Target: helicase IV from Campylobacterales (possibly one domain of it): MGRELLCNENFINEIVKASEKSSKKEQKEDFREKFKAEYRTNDGHYVRSRAELVIANWLFTEGIAYAYEKKVPIKEDVYCDFYIPKGKIYIEFWGYVDDEAYIKRKEQKIELYKKYGLNLIEIDNDKIGNLDDYLPKELLKFGVSLNL

Starting design, an antibody Fv: VH: QVQLVQSGAEVKKPGASVKVSCKASGYTFTSYSISWVRQAPGQGIEWMGWIRPYTGETNYAQKVQGRVTMTTDRSTSTAYMDLRSLRSDDTAVYYCARIPLIIDENYPDEYYKAVWGQGTTVTVSS VL: DVVMTQSPLSLPVTLGQPASISCRSSQSLFEWLLALSLNWFQQRPGQSPRRLIYKASNRDSGVPDRFSGSGSGTDFTLKISRVEAEDVGFYYCMQFLKGLLTFGGGTKVEIK

Computed backbone of the complex, before any changes:
């Protein structure tokens, strides 16, 4: 978050505008407001990146109902990337896992999922190109089987 | 200015080991992976692996799996590549490179910048 | 395993004329993401590589506008609109979509 504010004036201005619009406890939610959801999924949703498009379309093709950017039902004000009602599974996509600041925020979010005993599937840039191999195994851990 | 400066040329015999260093400057060392590649004489670029300095996580190319160890020292902002059991076909120029591995189009352009070290010639001969 | 196939392997070109280098990925699934990981590198004689293009079509800072990248799906192209003497060298495509860096075999550009 803070690192992004220091790197690019246009990007910094977008983050500042989002922050100024709301008195927020956590800056993570500002990113959802400053980037357009331009990518239309096969089931008619709009998502913010090609990675999210791939995840959404994979879920749709496999017949798995999902919600996009759902508020996680915990005391803290955080959103998941995807929620699967069957199995009560939360999905987080981690787009930049090399960055220390990003990893620290990721670790904090993972601790929240642990704290509340929530089912979490993590997708990073190493796994996003392997969903056909990765997601069926992860879904099965939480009792969701695919008709393969 | 982002820079990667590598250690000097090495001449080794078969069966020995070599450790190449790569000192980073001009950026936050723990925010980017470091990849190691090599280029044998007259050949293309072959990826050897990468390391994430913050976590220590590594991923090695299958061809060198078992012979390579990549490490970092965060206090000196330096990455290391240690290649063991050298063979004559390990003769190459070895490069470190910061090539940001971002699968997301919503980052500022400066996050995507790539930088290469100057290369380290390793010659393996009997 | 992913293979990046470049063509041509050798590209003799006349100064001032255009050049075109193609790169094809064997990755067939999730091809929508390939562009985000698709890079082009230039290696001049005796020098380290440098990046020209990232995200398939974005020029790095300081790269002349005669270089352009394009492509979608599994097929990508690097174009030089008017080749200059300093453009001699090797060109490599690369993708990292499965957590591995996979380079193409390279294309030698030379003045004929």

Structures and outcomes alike were computed by prediction, not measured in an assay, so real binding is unknown. Residues are numbered sequentially along each chain; H: marks the heavy chain and L: the light chain.

## Round 1: H:N106F

The starting design served as the first template. One mutation was made, in CDR-H3. H:Asn106 lay against target Phe35, and its side chain hydrogen-bonded to the backbone of target Arg48.

In silico, the variant ranked level with the template, which was kept. The new phenylalanine touched target Arg32, Phe35, Arg48 and Ser49. Wider hydrophobic and aromatic contact probably made up for the lost hydrogen bond, leaving little net change.

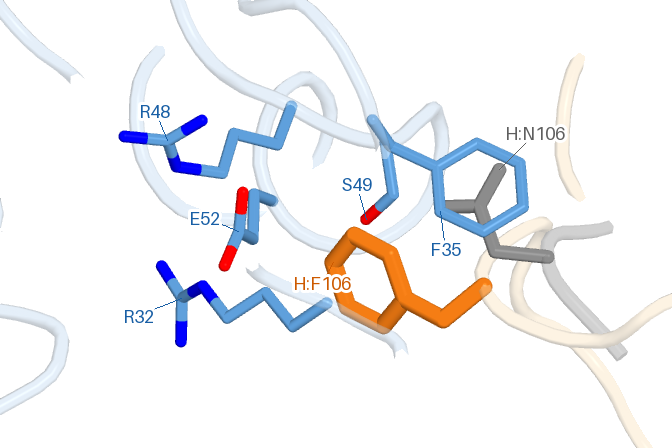
H:N106F with target Phe35, Arg48 and Ser49; the old side chain is gray, the new one orange and the target's residues blue. The close-ups each come from a single predicted structure, whose polar contacts are dashed; a bond that most other predictions lack is treated as absent in the text.

## Round 2: H:Y54E, H:E57L, H:I102L

Two mutations fell in CDR-H2 and one in CDR-H3. H:Tyr54 covered target Glu100, Ile103 and Lys104. H:Glu57 sat near target Asp126, an unfavorable pairing of like charges. H:Ile102 rested on target Tyr96.

The triple variant was predicted to destabilize the complex severely, and the template stayed. No reliable placement emerged for the new side chains. H:E57L removed a like-charge clash, yet that did not rescue the set. One plausible cause is H:Glu54, which would bring a negative charge toward target Glu100, but the three mutations were not separated.

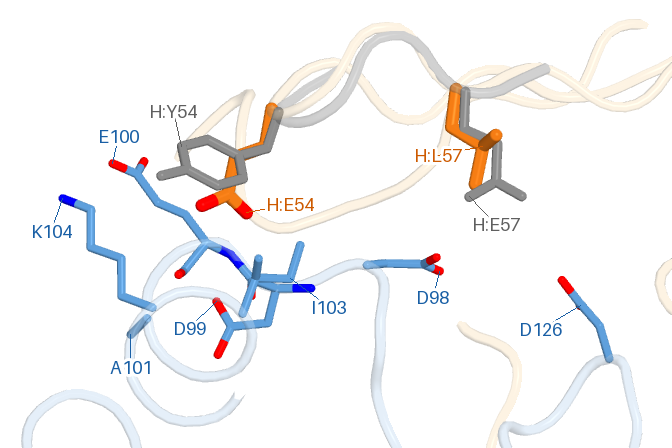
H:Y54E and H:E57L, laid onto the earlier design's pose, with target Glu100, Ile103, Lys104 and Asp126.

## Round 3: H:Y107R, H:Y111F, L:L36F

H:Tyr107 and H:Tyr111, both in CDR-H3, leaned on target Tyr96, and H:Tyr111 also reached target Cys7. In CDR-L1, L:Leu36 was in contact with target Arg50.

This combination underperformed the template in silico, by a plain rather than a large margin, and was dropped. The modelled interface was too uncertain to read new contacts from. Losing the tyrosine ring at H:107 beside target Tyr96 may have contributed, though this round could not single it out.

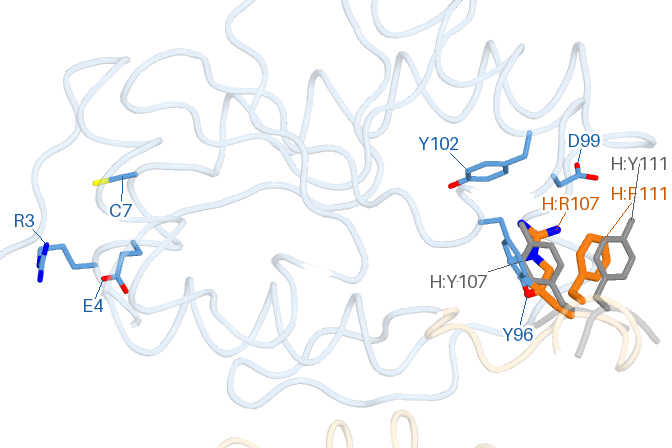
H:Y107R and H:Y111F with target Cys7, Tyr96 and Asp99.

## Round 4: H:R52E, H:L101P, H:Y111V

H:Arg52 in CDR-H2 formed a salt bridge with target Asp98 and also touched target Val97. In CDR-H3, the backbone of H:Leu101 hydrogen-bonded to target Asn125, while H:Tyr111 contacted target Cys7 and Tyr96.

The outcome was a large predicted loss, so the template was unchanged. The model gave no trustworthy position for any of the three replacements. H:R52E reverses the charge facing target Asp98, turning attraction into likely repulsion; how much the other two mutations added is unknown.

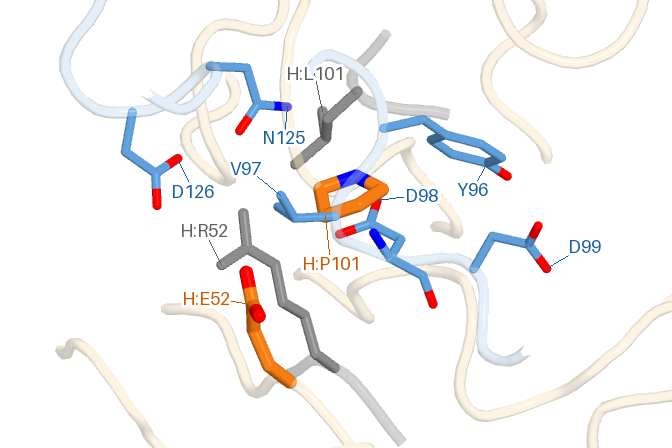
H:R52E and H:L101P, laid onto the earlier design's pose, with target Tyr96, Asp98 and Asn125.

## Round 5: L:E31D, L:L33I, L:K98H

All three mutations were in the light chain. L:Glu31 in CDR-L1 had no steady target contact. Its neighbor L:Leu33 touched target Arg50, Ala51, Val54 and Ile128. L:Lys98 in CDR-L3 only grazed target Asp126 and Gly129.

The variant outperformed the template by a wide margin in silico and became the new template. L:His98 now hydrogen-bonded to target Asp126, L:Ile33 moved to target Asn125, and L:Asp31 still made no steady contact. The whole pose shifted: H:Arg52 gained a hydrogen bond to target Tyr96, while H:Thr30 lost contacts with target Glu100. The new polar link between L:His98 and an acidic residue may have helped, but the gain belongs to the set.

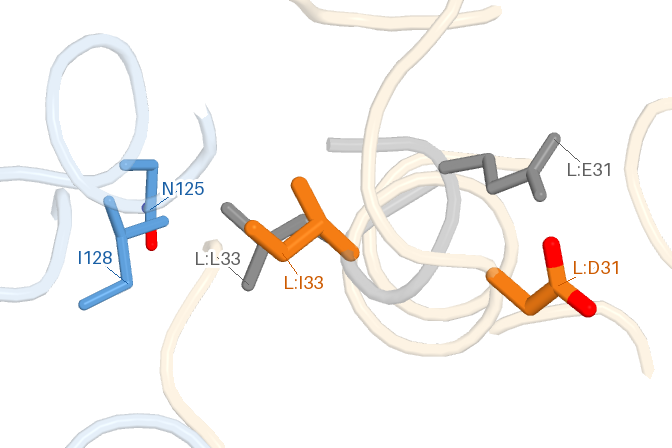
L:L33I and L:E31D, with the old binder laid onto the new pose, near target Asn125 and Ile128.

## Round 6: H:S31D, H:Y32R, L:I33F

Two CDR-H1 mutations joined one in CDR-L1. In the new template, H:Ser31 shared a backbone-to-backbone hydrogen bond with target Glu100, H:Tyr32 made slight contact with target Asp98, and L:Ile33 rested on target Asn125.

The trio was predicted to destabilize the complex strongly, and the template held. None of the new side chains had a dependable modelled position. H:Asp31 would add negative charge beside target Glu100, which is a likely liability, although the bulkier L:Phe33 was never tested apart from it.

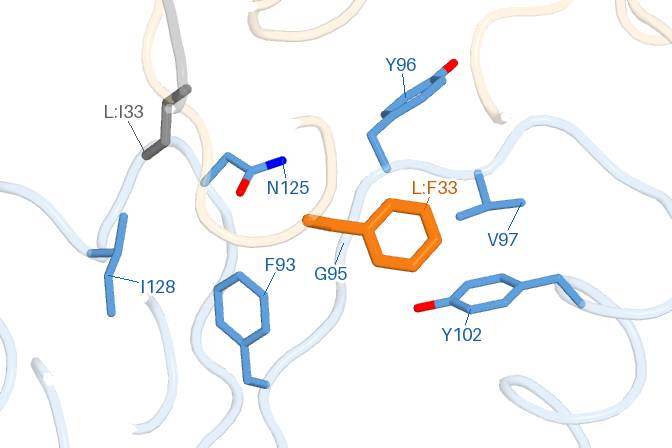
L:I33F, laid onto the earlier design's pose, with target Asn125 and Ile128.

## Round 7: H:Y107R

This mutation had appeared in round 3; here it was made alone, on the round 5 template. H:Tyr107 now touched target Val97, Asp99 and Tyr102, and hydrogen-bonded to target Asp99.

On its own, H:Y107R was far worse in silico, and the template was retained. The model offered no firm pose for the arginine. A positive charge might seem welcome near target Asp99, so the loss probably reflects the missing aromatic ring against target Val97 and Tyr102.

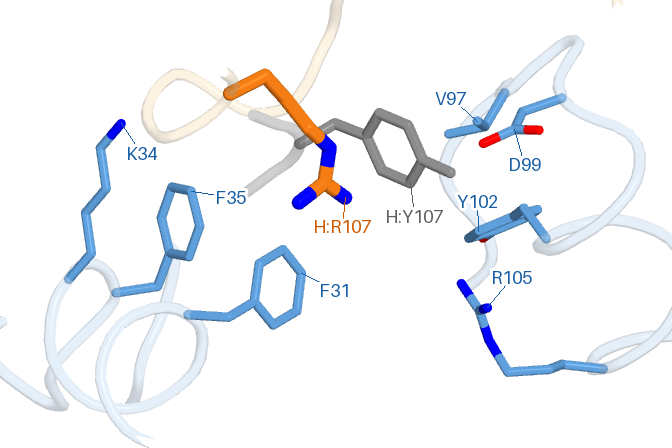
H:Y107R, laid onto the earlier design's pose, with target Val97, Asp99 and Tyr102.

## Round 8: H:Y107H, L:I33V, L:F96Y

H:Tyr107 had the same contacts as in round 7. L:Ile33 lay on target Asn125, and L:Phe96 in CDR-L3 stacked its bulk on target Tyr96.

Again the variant underperformed heavily in silico, and the template did not change. Its interface could not be placed with confidence. Histidine is aromatic and polar but smaller than tyrosine, so it may fill the H:107 site poorly. L:I33V and L:F96Y are milder changes, yet their shares remain unresolved.

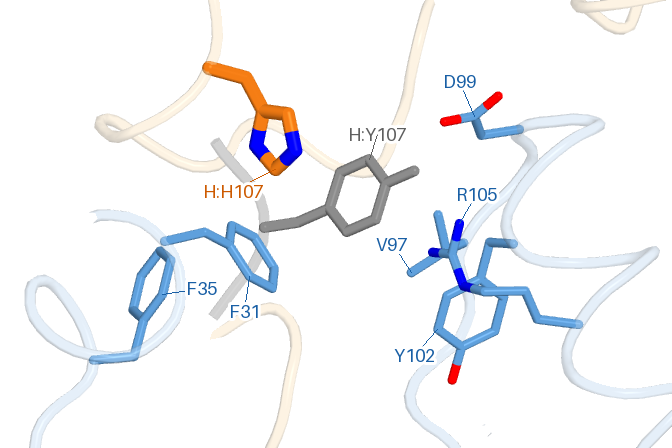
H:Y107H, laid onto the earlier design's pose, with target Val97, Asp99 and Tyr102.

## Round 9: L:L29V

A single CDR-L1 mutation shortened L:Leu29, which had only a marginal contact with target Asn125.

The change was neutral in silico, and the template was kept. L:Val29 had no steady target contact, and neighboring L:Ile33 also lost its hold on target Asn125. That such losses cost so little suggests this edge of the interface carries little of the predicted binding.

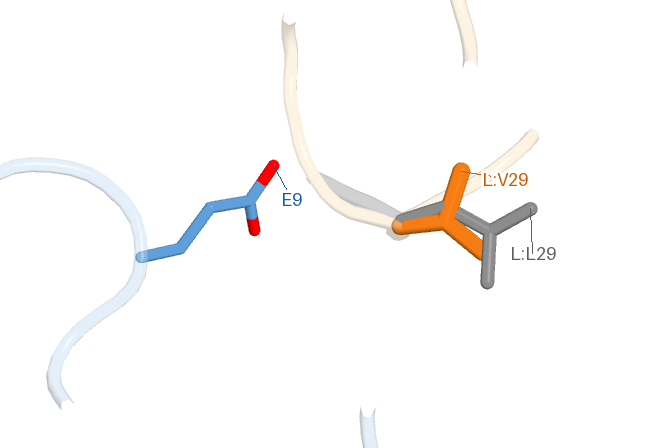
L:L29V, with the old binder laid onto the new pose, near target Glu9.

## Round 10: H:R52F, H:Y54K, L:W32Y

H:Arg52 held a salt bridge with target Asp98, a hydrogen bond to target Tyr96 and contact with target Ile103. H:Tyr54 covered target Glu100, Ile103 and Lys104. In CDR-L1, L:Trp32 packed against target Arg50 and Ala51.

The prediction was a large destabilization, leaving the template in place. No replacement had a confident position. H:Phe52 can supply neither the charge nor the side-chain hydrogen bond that H:Arg52 offered, which may explain part of the drop; the other two mutations cannot be excluded.

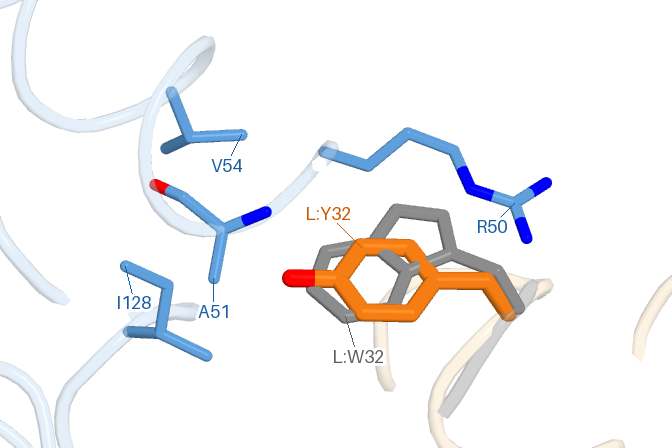
L:W32Y, laid onto the earlier design's pose, with target Arg50, Ala51 and Val54.

## Round 11: H:S33R, H:D104T, H:Y107L

H:Ser33 in CDR-H1 hydrogen-bonded to target Asp98, partly through its backbone. H:Asp104 in CDR-H3 contacted target Gly95 and Val97. H:Tyr107 kept its contacts with target Val97, Asp99 and Tyr102.

In silico, the triple variant fell far below the template, which stayed. The predicted arrangement was again unreliable. Leucine is hydrophobic but cannot replace either the ring or the side-chain hydrogen bond of H:Tyr107, a plausible contributor alongside two untested partners.

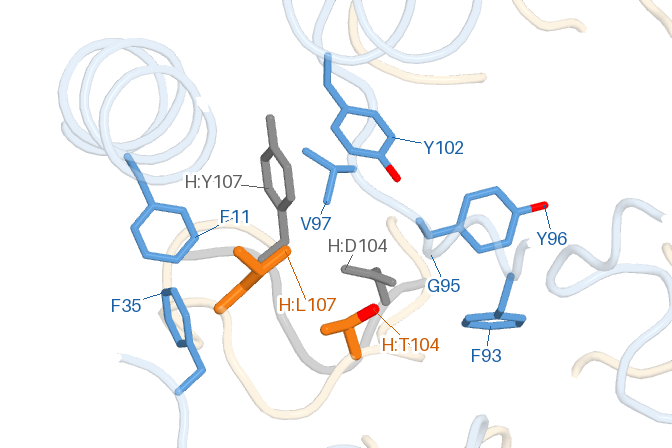
H:Y107L and H:D104T with target Gly95, Val97 and Tyr102.

## Round 12: H:T55N

One CDR-H2 residue changed. H:Thr55 made only a faint contact with target Glu107.

H:T55N was predicted to stabilize the complex, a plain improvement, and it became the new template. H:Asn55 had no steady contact with the target, so the visible contacts do not explain the gain.

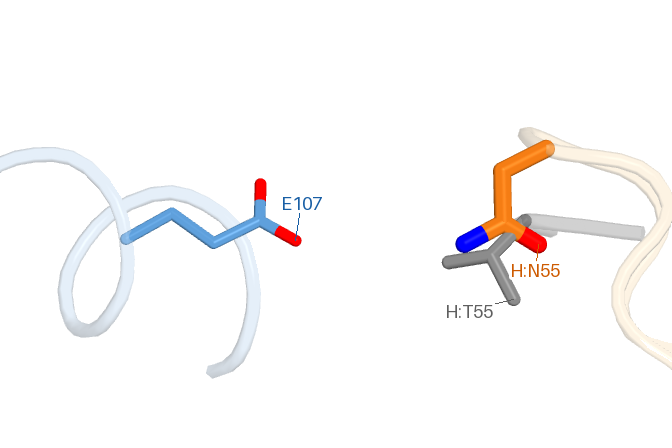
H:T55N with target Glu107.

## Round 13: H:R52H, H:N106F, L:F30P

H:Arg52 had the salt bridge, hydrogen bond and packing described in round 10. H:Asn106, with its side chain hydrogen-bonded to the backbone of target Arg48, received the mutation from round 1 again. L:Phe30 in CDR-L1 touched target Val54, Ile128 and Gly129.

This set outperformed the template in silico, again plainly, and was carried forward. H:His52 hydrogen-bonded to the backbone of target Asp98 and contacted target Ile103. H:Phe106 spread over target Phe35, Arg48 and Ser49, while L:Pro30 kept only target Gly129. H:Leu101 gained contact with target Tyr96 and a backbone hydrogen bond to target Asp98. Histidine may work at H:52 because it stays polar enough to bond there, but no single mutation can claim the gain.

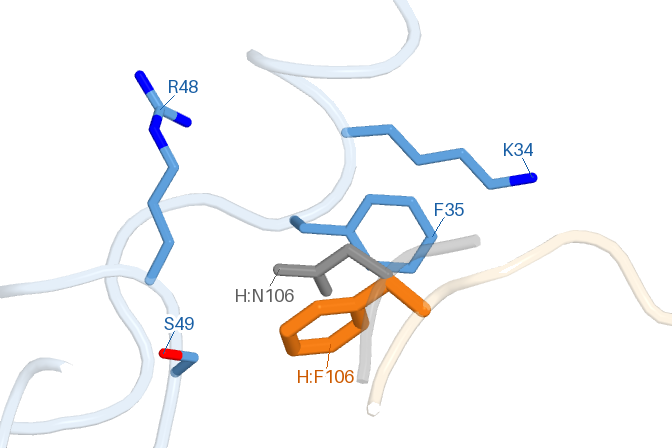
H:N106F with target Phe35, Arg48 and Ser49.

## Round 14: H:L101K, H:I102F, L:H98N

H:Leu101 packed on target Tyr96 and Asp98 and hydrogen-bonded to Asp98 through its backbone. H:Ile102 rested on target Val97, and L:His98 hydrogen-bonded to target Asp126.

The variant was far worse in silico, and the round 13 template stood. The pose moved: H:Lys101 still touched target Tyr96 and Asp98, but its backbone hydrogen bond went to Tyr96. H:Phe102 barely met target Tyr96, L:Asn98 kept only a weak contact with target Asp126, and H:Tyr111 left target Asp99. The lost hydrogen bond at L:98 is one likely cost among several.

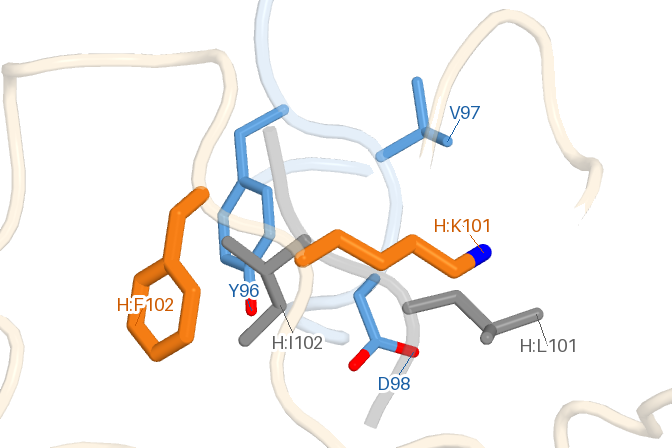
H:L101K and H:I102F with target Tyr96, Val97 and Asp98.

## Final design

The best design overall was the round 13 variant, predicted to be far better than the starting design: VH: QVQLVQSGAEVKKPGASVKVSCKASGYTFTSYSISWVRQAPGQGIEWMGWIHPYNGETNYAQKVQGRVTMTTDRSTSTAYMDLRSLRSDDTAVYYCARIPLIIDEFYPDEYYKAVWGQGTTVTVSS VL: DVVMTQSPLSLPVTLGQPASISCRSSQSLPDWILALSLNWFQQRPGQSPRRLIYKASNRDSGVPDRFSGSGSGTDFTLKISRVEAEDVGFYYCMQFLHGLLTFGGGTKVEIK

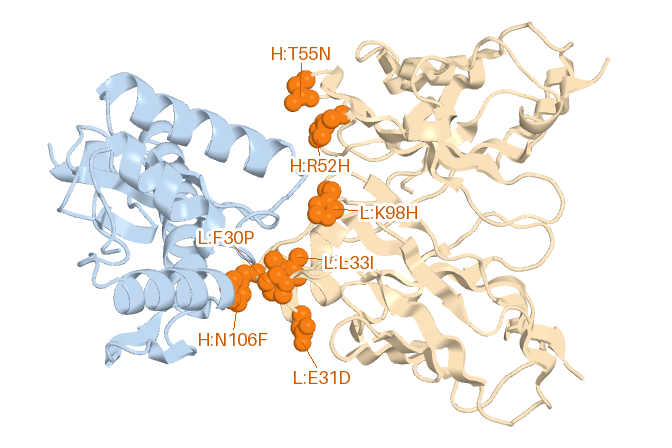
The whole final complex, target pale blue and binder pale orange, with the side chains that differ from the start as orange spheres.

## What this target wants

The predictions favor a binder that meets the target's acidic stretch, Asp98 to Glu100, with polar groups and aromatic rings. H:107 gives the clearest lesson: keep tyrosine. Arginine failed there alone, and histidine and leucine failed in combinations.

At H:52, a side chain that can hydrogen-bond near target Asp98 is favored. Arginine and histidine both appeared in successful templates, while sets containing glutamate or phenylalanine lost. Added acids at H:31, H:52 and H:54 all came in losing sets, so negative charge there is best avoided, though none was tested alone. H:Tyr54 is worth keeping over target Glu100, Ile103 and Lys104.

In CDR-H3, hydrophobic H:Leu101 and H:Ile102 suit target Tyr96, Asp98 and Val97; every set that altered them lost. Phenylalanine at H:106 is acceptable against target Phe35: neutral alone, and part of one winning set.

On the light chain, the predictions favor histidine at L:98, facing target Asp126, and isoleucine at L:33, with the caveat that both arrived together. L:Trp32 and L:Phe96 are sensibly kept as aromatic contacts, since the sets that changed them lost. L:29 appears tolerant. H:T55N helped by itself, a reminder that a useful mutation need not show a new contact.